# Designing a minibinder for a bacterial VOC family protein

Target, a bacterial VOC family protein: MSRIFGAVRQNGYVVRDIDAAMKHWVEVIGVGPWFYIDRVQTDWFSHRGKESAVEMSIALANSGDLQIELIQQRNDAPSMYKEFLDAGREGLQHVAFWSTDYQSLYDRALGLGYRIGHEGQIGGPQGRFAYFDTEAHPDTIVEISDISGAKGAFFEHIRRKAMDWDGTDPIRPVTR

Starting minibinder: SELEEIAAEAQELLDEGGDTDEQQDEAFDIVIELAQWLNANEELSDEEEAIIDEIKDLFDQAMPNVDIEDLLSIML

Modelled complex:
């Protein structure tokens, strides 16, 4: 684990076809169940300091304590997801660290020389997240995420549903 | 109705009591059912709004450390 950020808790994938990606993860890799959000509602979202109207679908599942996130951006709004795709990339876009003291970790990361690429909030004031863009390598970046509120409760639910999953009901739409 | 069935599930969960991981997991399952129903039903009657408020009140009693409105904002 990182001596600064703790354990990696999520590997995030940006994909062009989230339905095909979920199917592959279920049928080939054997990871599930997947909680699917067709349209993510951000409380706010900022790309490089400017408000952005990003629209995305997200699928979440756990492989033990490691969460796998699949993201398909649905529009052309500015984001690091769109930058990744425009650079000809598809696949592992971020590794994420989770915190119950998010502001302290955020300030520490800035003090280490990290800069924000994009950031936002999902599920109220305890649902902030930030993606950095100062890695030595541009293709896979670091995210920090606040899990002290409703988002963290949802992530824990996903982890628990994976613990004895028998392969049935593999894709579980949350929003429809 | 399906909404009345969700409310009945929430009342049963609260009546069982407890503070176990299993109870929290069941409460979360109920919120997912509510979110799915809300996403499928855009125009709400006064009666439906009252039942939804009842489900939210029952959830708040079952999971007092999680804000139901914050949780629904993820799912809606």
């Amino acid at each position: 684990m990182s001596r600064i950020f703790g354990a990696v808790r999520q590997n995030g994938y940006v994909v062009r076809d989230i339905d095909a990606a979920m199917k592959h993860w279920v049928e080939v890799i054997g990871v599930g169940p997947w909680f699917y959000i067709d349209r993510v509602q951000t409380d706010w979202f900022s790309h490089r300091g400017k408000e952005s109207a990003v629209e995305m679908s997200i699928a979440l599942a756990n492989s033990g304590d490691l969460q796998i996130e699949l993201i398909q951006q649905r529009n052309d709004a500015p984001s690091m997801y769109k930058e990744f795709l425009d650079a000809g990339r598809e696949g592992l876009q971020h590794v994420a660290f989770w915190s119950t003291d998010y502001q302290s970790l955020y300030d520490r990361a800035l003090g280490l020389g990290y800069r924000i690429g994009h950031e936002g909030q999902i599920g109220g004031p305890q649902g902030r997240f930030a993606y950095f863009d100062t890695e030595a390598h541009p293709d896979t970046i670091v995210e920090i995420s606040d899990i002290s509120g409703a988002k963290g409760a949802f992530f824990e639910h996903i982890r628990r549903k994976a613990m004895d999953w028998d392969g049935t009901d593999p894709i579980r739409p949350v929003t429809r | 109705s399906e909404l009345e069935e969700i409310a009945a599930e929430a009342q049963e969960l609260l009546d069982e009591g407890g503070d176990t991981d299993e109870q929290q997991d069941e409460a979360f399952d109920i919120v997912i059912e509510l979110a799915q129903w809300l996403n499928a039903n855009e125009e709400l009657s006064d009666e439906e709004e009252a039942i939804i408020d009842e489900i939210k009140d029952l959830f708040d009693q079952a999971m007092p450390n999680v804000d139901i409105e914050d949780l629904l904002s993820i799912m809606l």

All structures and effects on binding described here come from computer prediction, not from laboratory experiments.

## Mutant 1

Q: Binder F28 rests against target A153, F154 and H157, while binder S73 grazes target Q41, G123 and G124. What do F28A and S73Q do?

A: The mutant is expected to be a much weaker binder than the starting design, which is kept. It cannot be placed reliably on the target. Losing the aromatic ring is a plausible cause, but the two mutations are not separated.

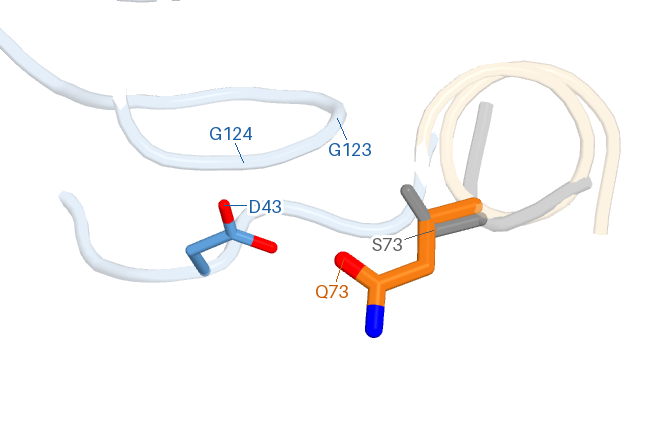
S73Q near target D43, G123 and G124, with the old side chain gray, the new one orange and target residues blue. Each close-up shows one of several predicted models, with close polar atoms joined by dashes; the discussion ignores those that don't recur across predictions.

## Mutant 2

Q: Binder Q36 hydrogen-bonds to the target's P173 backbone, V66 touches target A150 and A153, and M75 touches target F154 and V174. How do Q36S, V66I and M75Y fare?

A: Predicted binding is much weaker. S36 loses the hydrogen bond, probably because it is too short. I66 keeps only target A153, and Y75 trades target V174 for I37. Any of these could contribute.

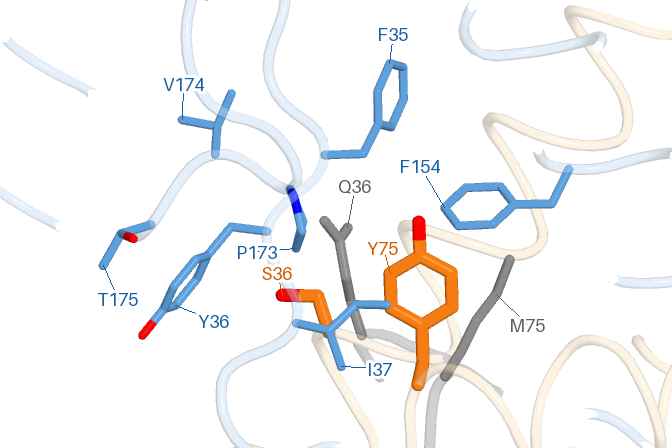
M75Y and Q36S with target I37, F154, P173 and V174.

## Mutant 3

Q: Binder D29 hydrogen-bonds to target H157 and forms a salt bridge with K161. Binder V31 and W37 make no lasting target contact. What follows from D29E, V31A and W37F?

A: The combination is predicted to be advantageous and becomes the best design so far. E29 keeps only the salt bridge, while A31 and F37 stay off the target. Binder Q24 and N39 gain hydrogen bonds to target R160 and the R176 backbone, respectively, though other contacts disappear. A subtle repositioning may be responsible, but no single mutation can be credited.

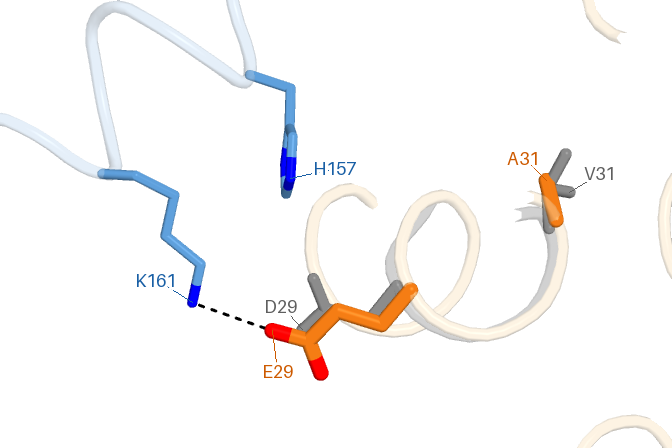
D29E and V31A with target H157 and K161.

## Mutant 4

Q: Binder I32 lies against target F35 and V174, D70 meets target G123, and L76 brushes target R39 and Q41. What about I32V, D70E and L76M?

A: Predicted binding is weaker. E70 still meets target G123 and M76 remains peripheral, but V32 no longer reaches target F35. The shorter side chain may leave that hydrophobic patch underfilled.

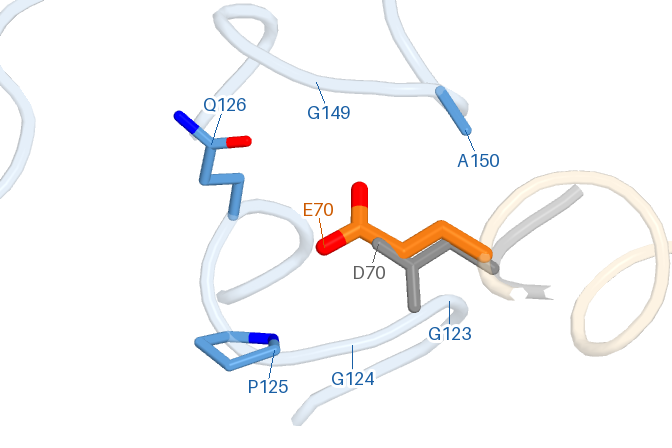
D70E near target G123, G124 and P125.

## Mutant 5

Q: Binder E29 forms a salt bridge with target K161. What happens with E29I alone?

A: This mutation is predicted to be damaging. Isoleucine hardly reaches the lysine and cannot pair with its charge, which suggests that an acid is useful here.

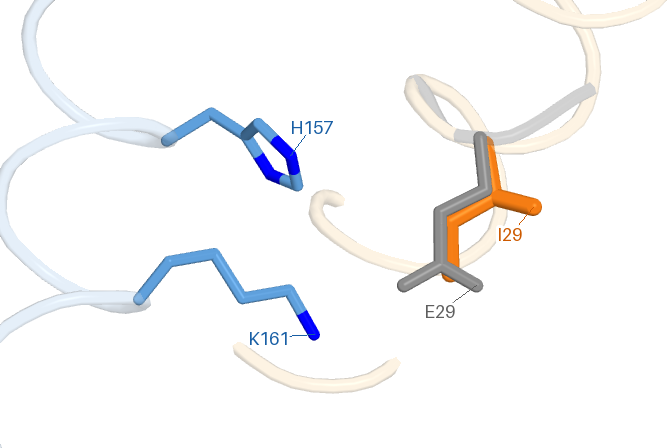
E29I beside target H157 and K161.

## Mutant 6

Q: Binder A35 skims target T175, L71 skims target A150 and F154, and L76 skims target R39 and Q41. How do A35P, L71V and L76P affect binding?

A: A much weaker binder is expected. P76 settles against target Q41 and T175, but V71 only grazes target A150 and P35 has no lasting contact. Proline lacks the backbone NH that a helix needs, so P35 may distort the binder's second helix, which loses bonds to target R160 and packing against F35.

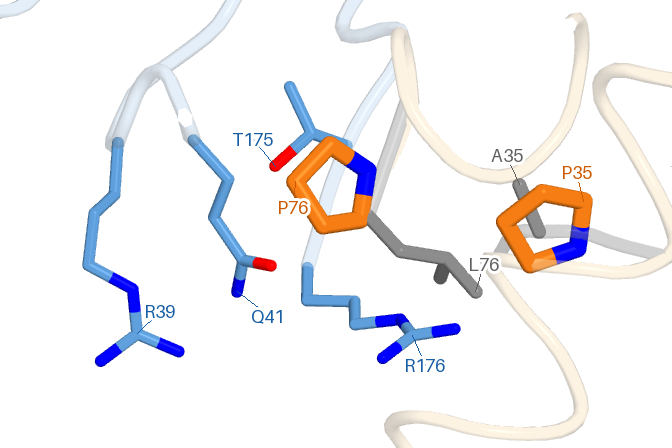
L76P and A35P with target R39, Q41, T175 and R176.

## Mutant 7

Q: Binder L76, the last residue, lightly touches target R39 and Q41. What does L76V do by itself?

A: Predicted binding is stronger, making this the best design so far. V76 merely brushes target Q41, and binder N39 and I74 lose contact with the target's R176 backbone and A150, respectively. The contacts do not explain the gain.

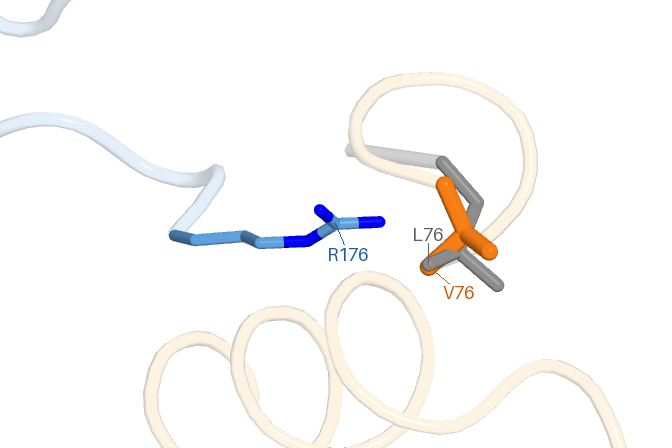
L76V with target R176.

## Mutant 8

Q: Binder E29 pairs with target K161, S73 grazes target Q41, D43, G123 and G124, and V76 grazes Q41. What comes of E29Y, S73N and V76N?

A: Together they are predicted to be very damaging. N73 gains a hydrogen bond to target D43 and N76 stays peripheral, but Y29 gives up the salt bridge. As with E29I, removing the acid probably contributes.

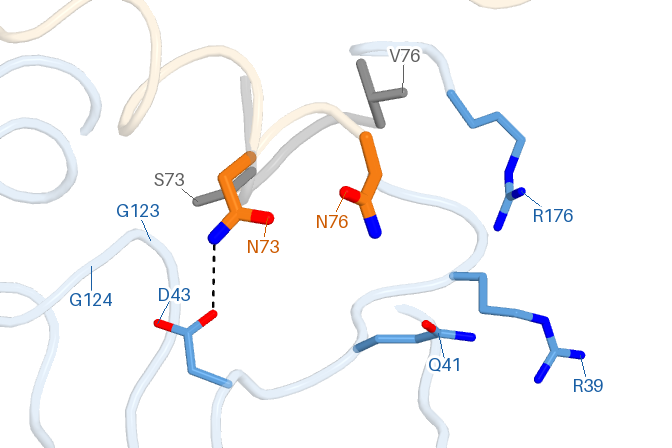
S73N and V76N with target R39, Q41, D43, G123 and G124.

## Mutant 9

Q: Neither binder E42 nor D60 has a lasting target contact. What is the effect of E42K and D60S?

A: The mutant is expected to be a stronger binder and is now the best design so far. Neither new residue contacts the target steadily. However, binder E2 gains a salt bridge with target R176, Q36 a backbone hydrogen bond with target V174, and L71 packing against target F154. Reducing the binder's large negative charge may help indirectly.

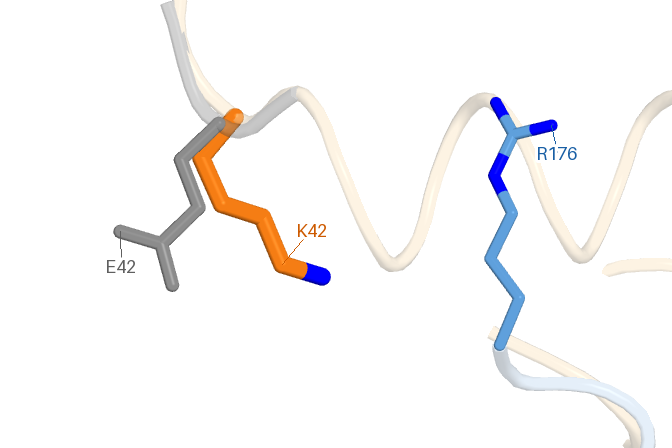
E42K with target R176.

## Mutant 10

Q: Binder F28 sits on target A153, F154 and H157, and L71 also touches F154. How do F28Y and L71V fare?

A: Predicted binding is much weaker. Y28 keeps its neighbors and adds a hydrogen bond to the target's A150 backbone, while V71 shifts from target F154 to A150. Binder Q24 and Q36 lose hydrogen bonds, so the mutations may unsettle the wider interface.

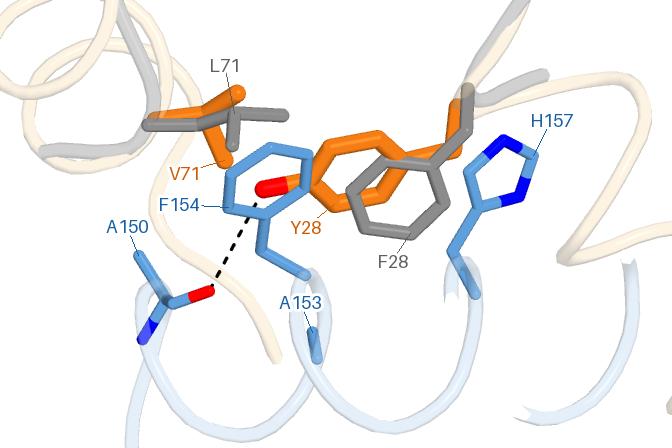
F28Y and L71V with target A150, A153, F154 and H157.

## Mutant 11

Q: Binder E2 pairs with target R176, Q24 hydrogen-bonds to target R160, and F28 covers target A153, F154 and H157. What do E2R, Q24G and F28M do?

A: A weaker binder is expected. M28 preserves the ring's contacts, but R2 and G24 lose theirs. Arginine would repel target R176 and glycine has no side chain to bond with, so either could contribute, as could the missing ring.

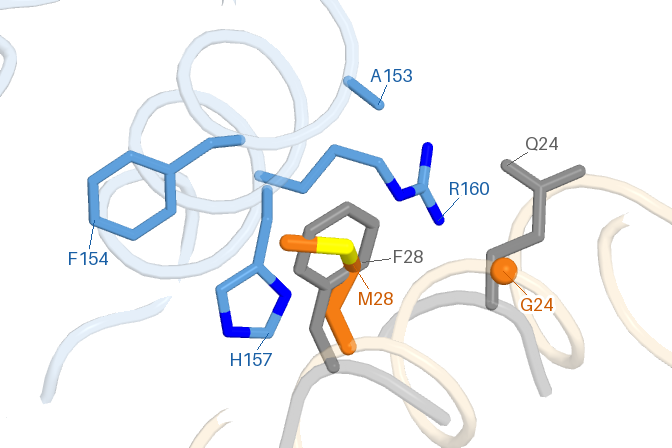
F28M and Q24G with target A153, F154, H157 and R160.

## Mutant 12

Q: Binder Q24 bonds to target R160, F28 rests on target A153, F154 and H157, and I74 touches target I122, G123, K151 and F154. What follows from Q24E, F28Q and I74W?

A: The set is predicted to be very damaging. E24 forms a salt bridge with target R160. W74 reaches target I37, L60 and F155 and hydrogen-bonds to the I122 backbone. Polar Q28, however, keeps only target H157. Lost hydrophobic packing may outweigh the additions, or the tryptophan may be too bulky.

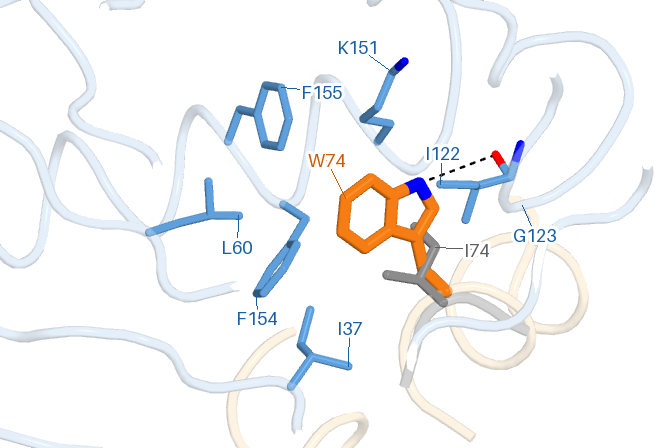
I74W among target I37, L60, I122, K151, F154 and F155.

## Mutant 13

Q: Binder D25 hydrogen-bonds to target H157 and forms a salt bridge with R160. Binder N39 bonds to the target's V174 backbone and touches T175. What about D25Q and N39F?

A: Predicted binding is much weaker. Q25 keeps the hydrogen bond but loses the salt bridge. F39 lies against target T175 and R176 without the backbone bond. Packing apparently cannot replace these polar interactions, though their separate shares are unknown.

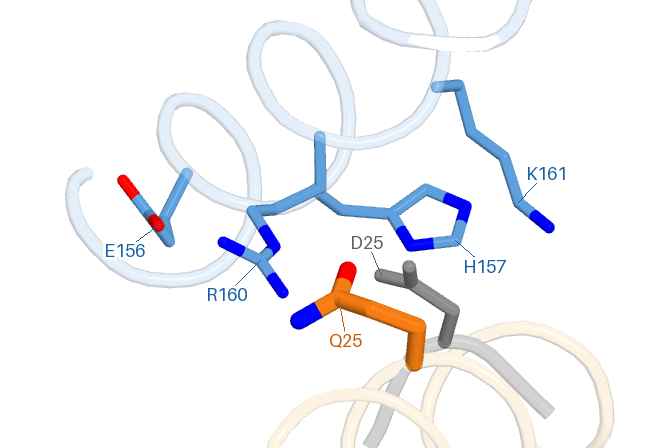
D25Q with target H157, R160 and K161.

## Mutant 14

Q: Binder F28 contacts target A153, F154 and H157, A40 brushes target R176, and D70 lies on target G123 and G124. How do F28W, A40Q and D70Q fare?

A: The mutant is expected to be a much weaker binder. W28 and Q70 keep the same partners, and Q40 presses against target R176. Binder E2 loses its salt bridge to that arginine, and Q36 its backbone bond to target V174. The larger side chains may displace the helix.

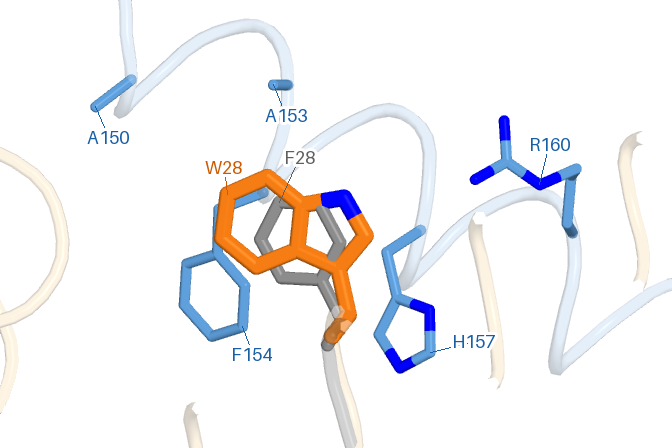
F28W with target A153, F154 and H157.

## Mutant 15

Q: With binder F28 against target A153, F154 and H157, what does F28K do alone?

A: It is predicted to be very damaging. K28 hydrogen-bonds to the target's A153 backbone but loses F154. A charged side chain probably suits this largely nonpolar patch poorly.

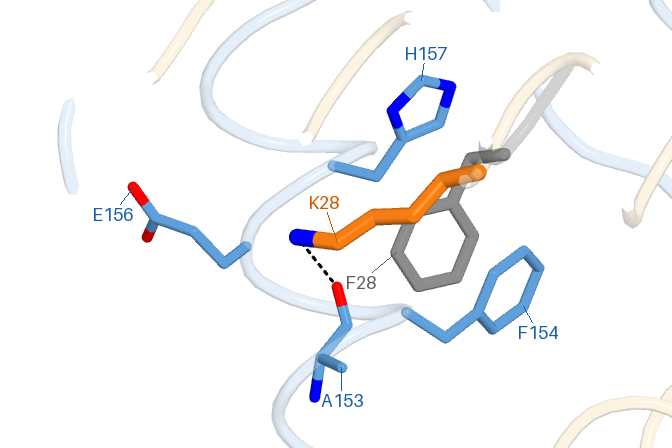
F28K with target A153, F154 and H157.

## Mutant 16

Q: Binder F28 has those same target partners, A153, F154 and H157. What happens with F28Y alone?

A: Predicted binding is much weaker. Y28 retains all these partners, yet binder Q36 and N39 lose their hydrogen bonds to the target's V174 backbone. The added hydroxyl may shift the helix, and this mutation could by itself account for mutant 10's outcome.

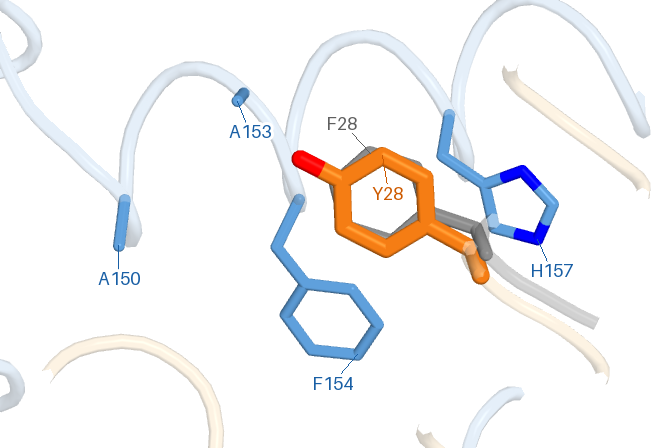
F28Y with target A150, A153, F154 and H157.

## What this target wants from a binder

The best design overall is mutant 9, which carries D29E, V31A, W37F, E42K, D60S and L76V. Its interface is modelled with confidence, and it is expected to be a much stronger binder than the starting design.

Final minibinder: SELEEIAAEAQELLDEGGDTDEQQDEAFEIAIELAQFLNANKELSDEEEAIIDEIKDLFSQAMPNVDIEDLLSIMV

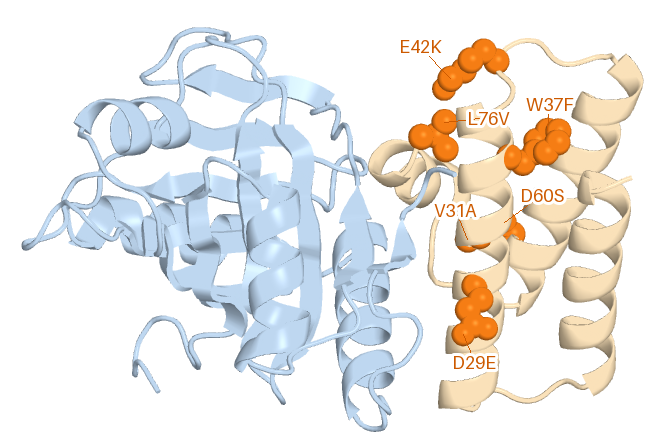
The final complex, with the target pale blue, the binder pale orange and side chains that differ from the start as orange spheres.

The predictions favor phenylalanine at binder position 28, against target A153, F154 and H157. Every mutant that replaces it fares worse, although only lysine and tyrosine are tried alone. Hydrophobic binder residues extend this core: I32 on target F35, V66 on target A150, and L71, I74 and M75 around target F154.

Around the core, the predictions favor acids at binder positions 25 and 29, facing target R160 and K161, with direct evidence only for 29. Support from combined mutations also points to keeping binder E2 opposite target R176, Q24 bonded to target R160, and the amides Q36 and N39 along the target's P173–T175 backbone. Valine is preferred to leucine at binder position 76, and changes away from the interface can also help.

The predictions argue against polar or charged groups at binder position 28, removing the acids that face the target's basic residues, and probably proline within the second helix. An added contact is no guarantee of progress, since several mutants gain one and are still predicted to bind much more weakly.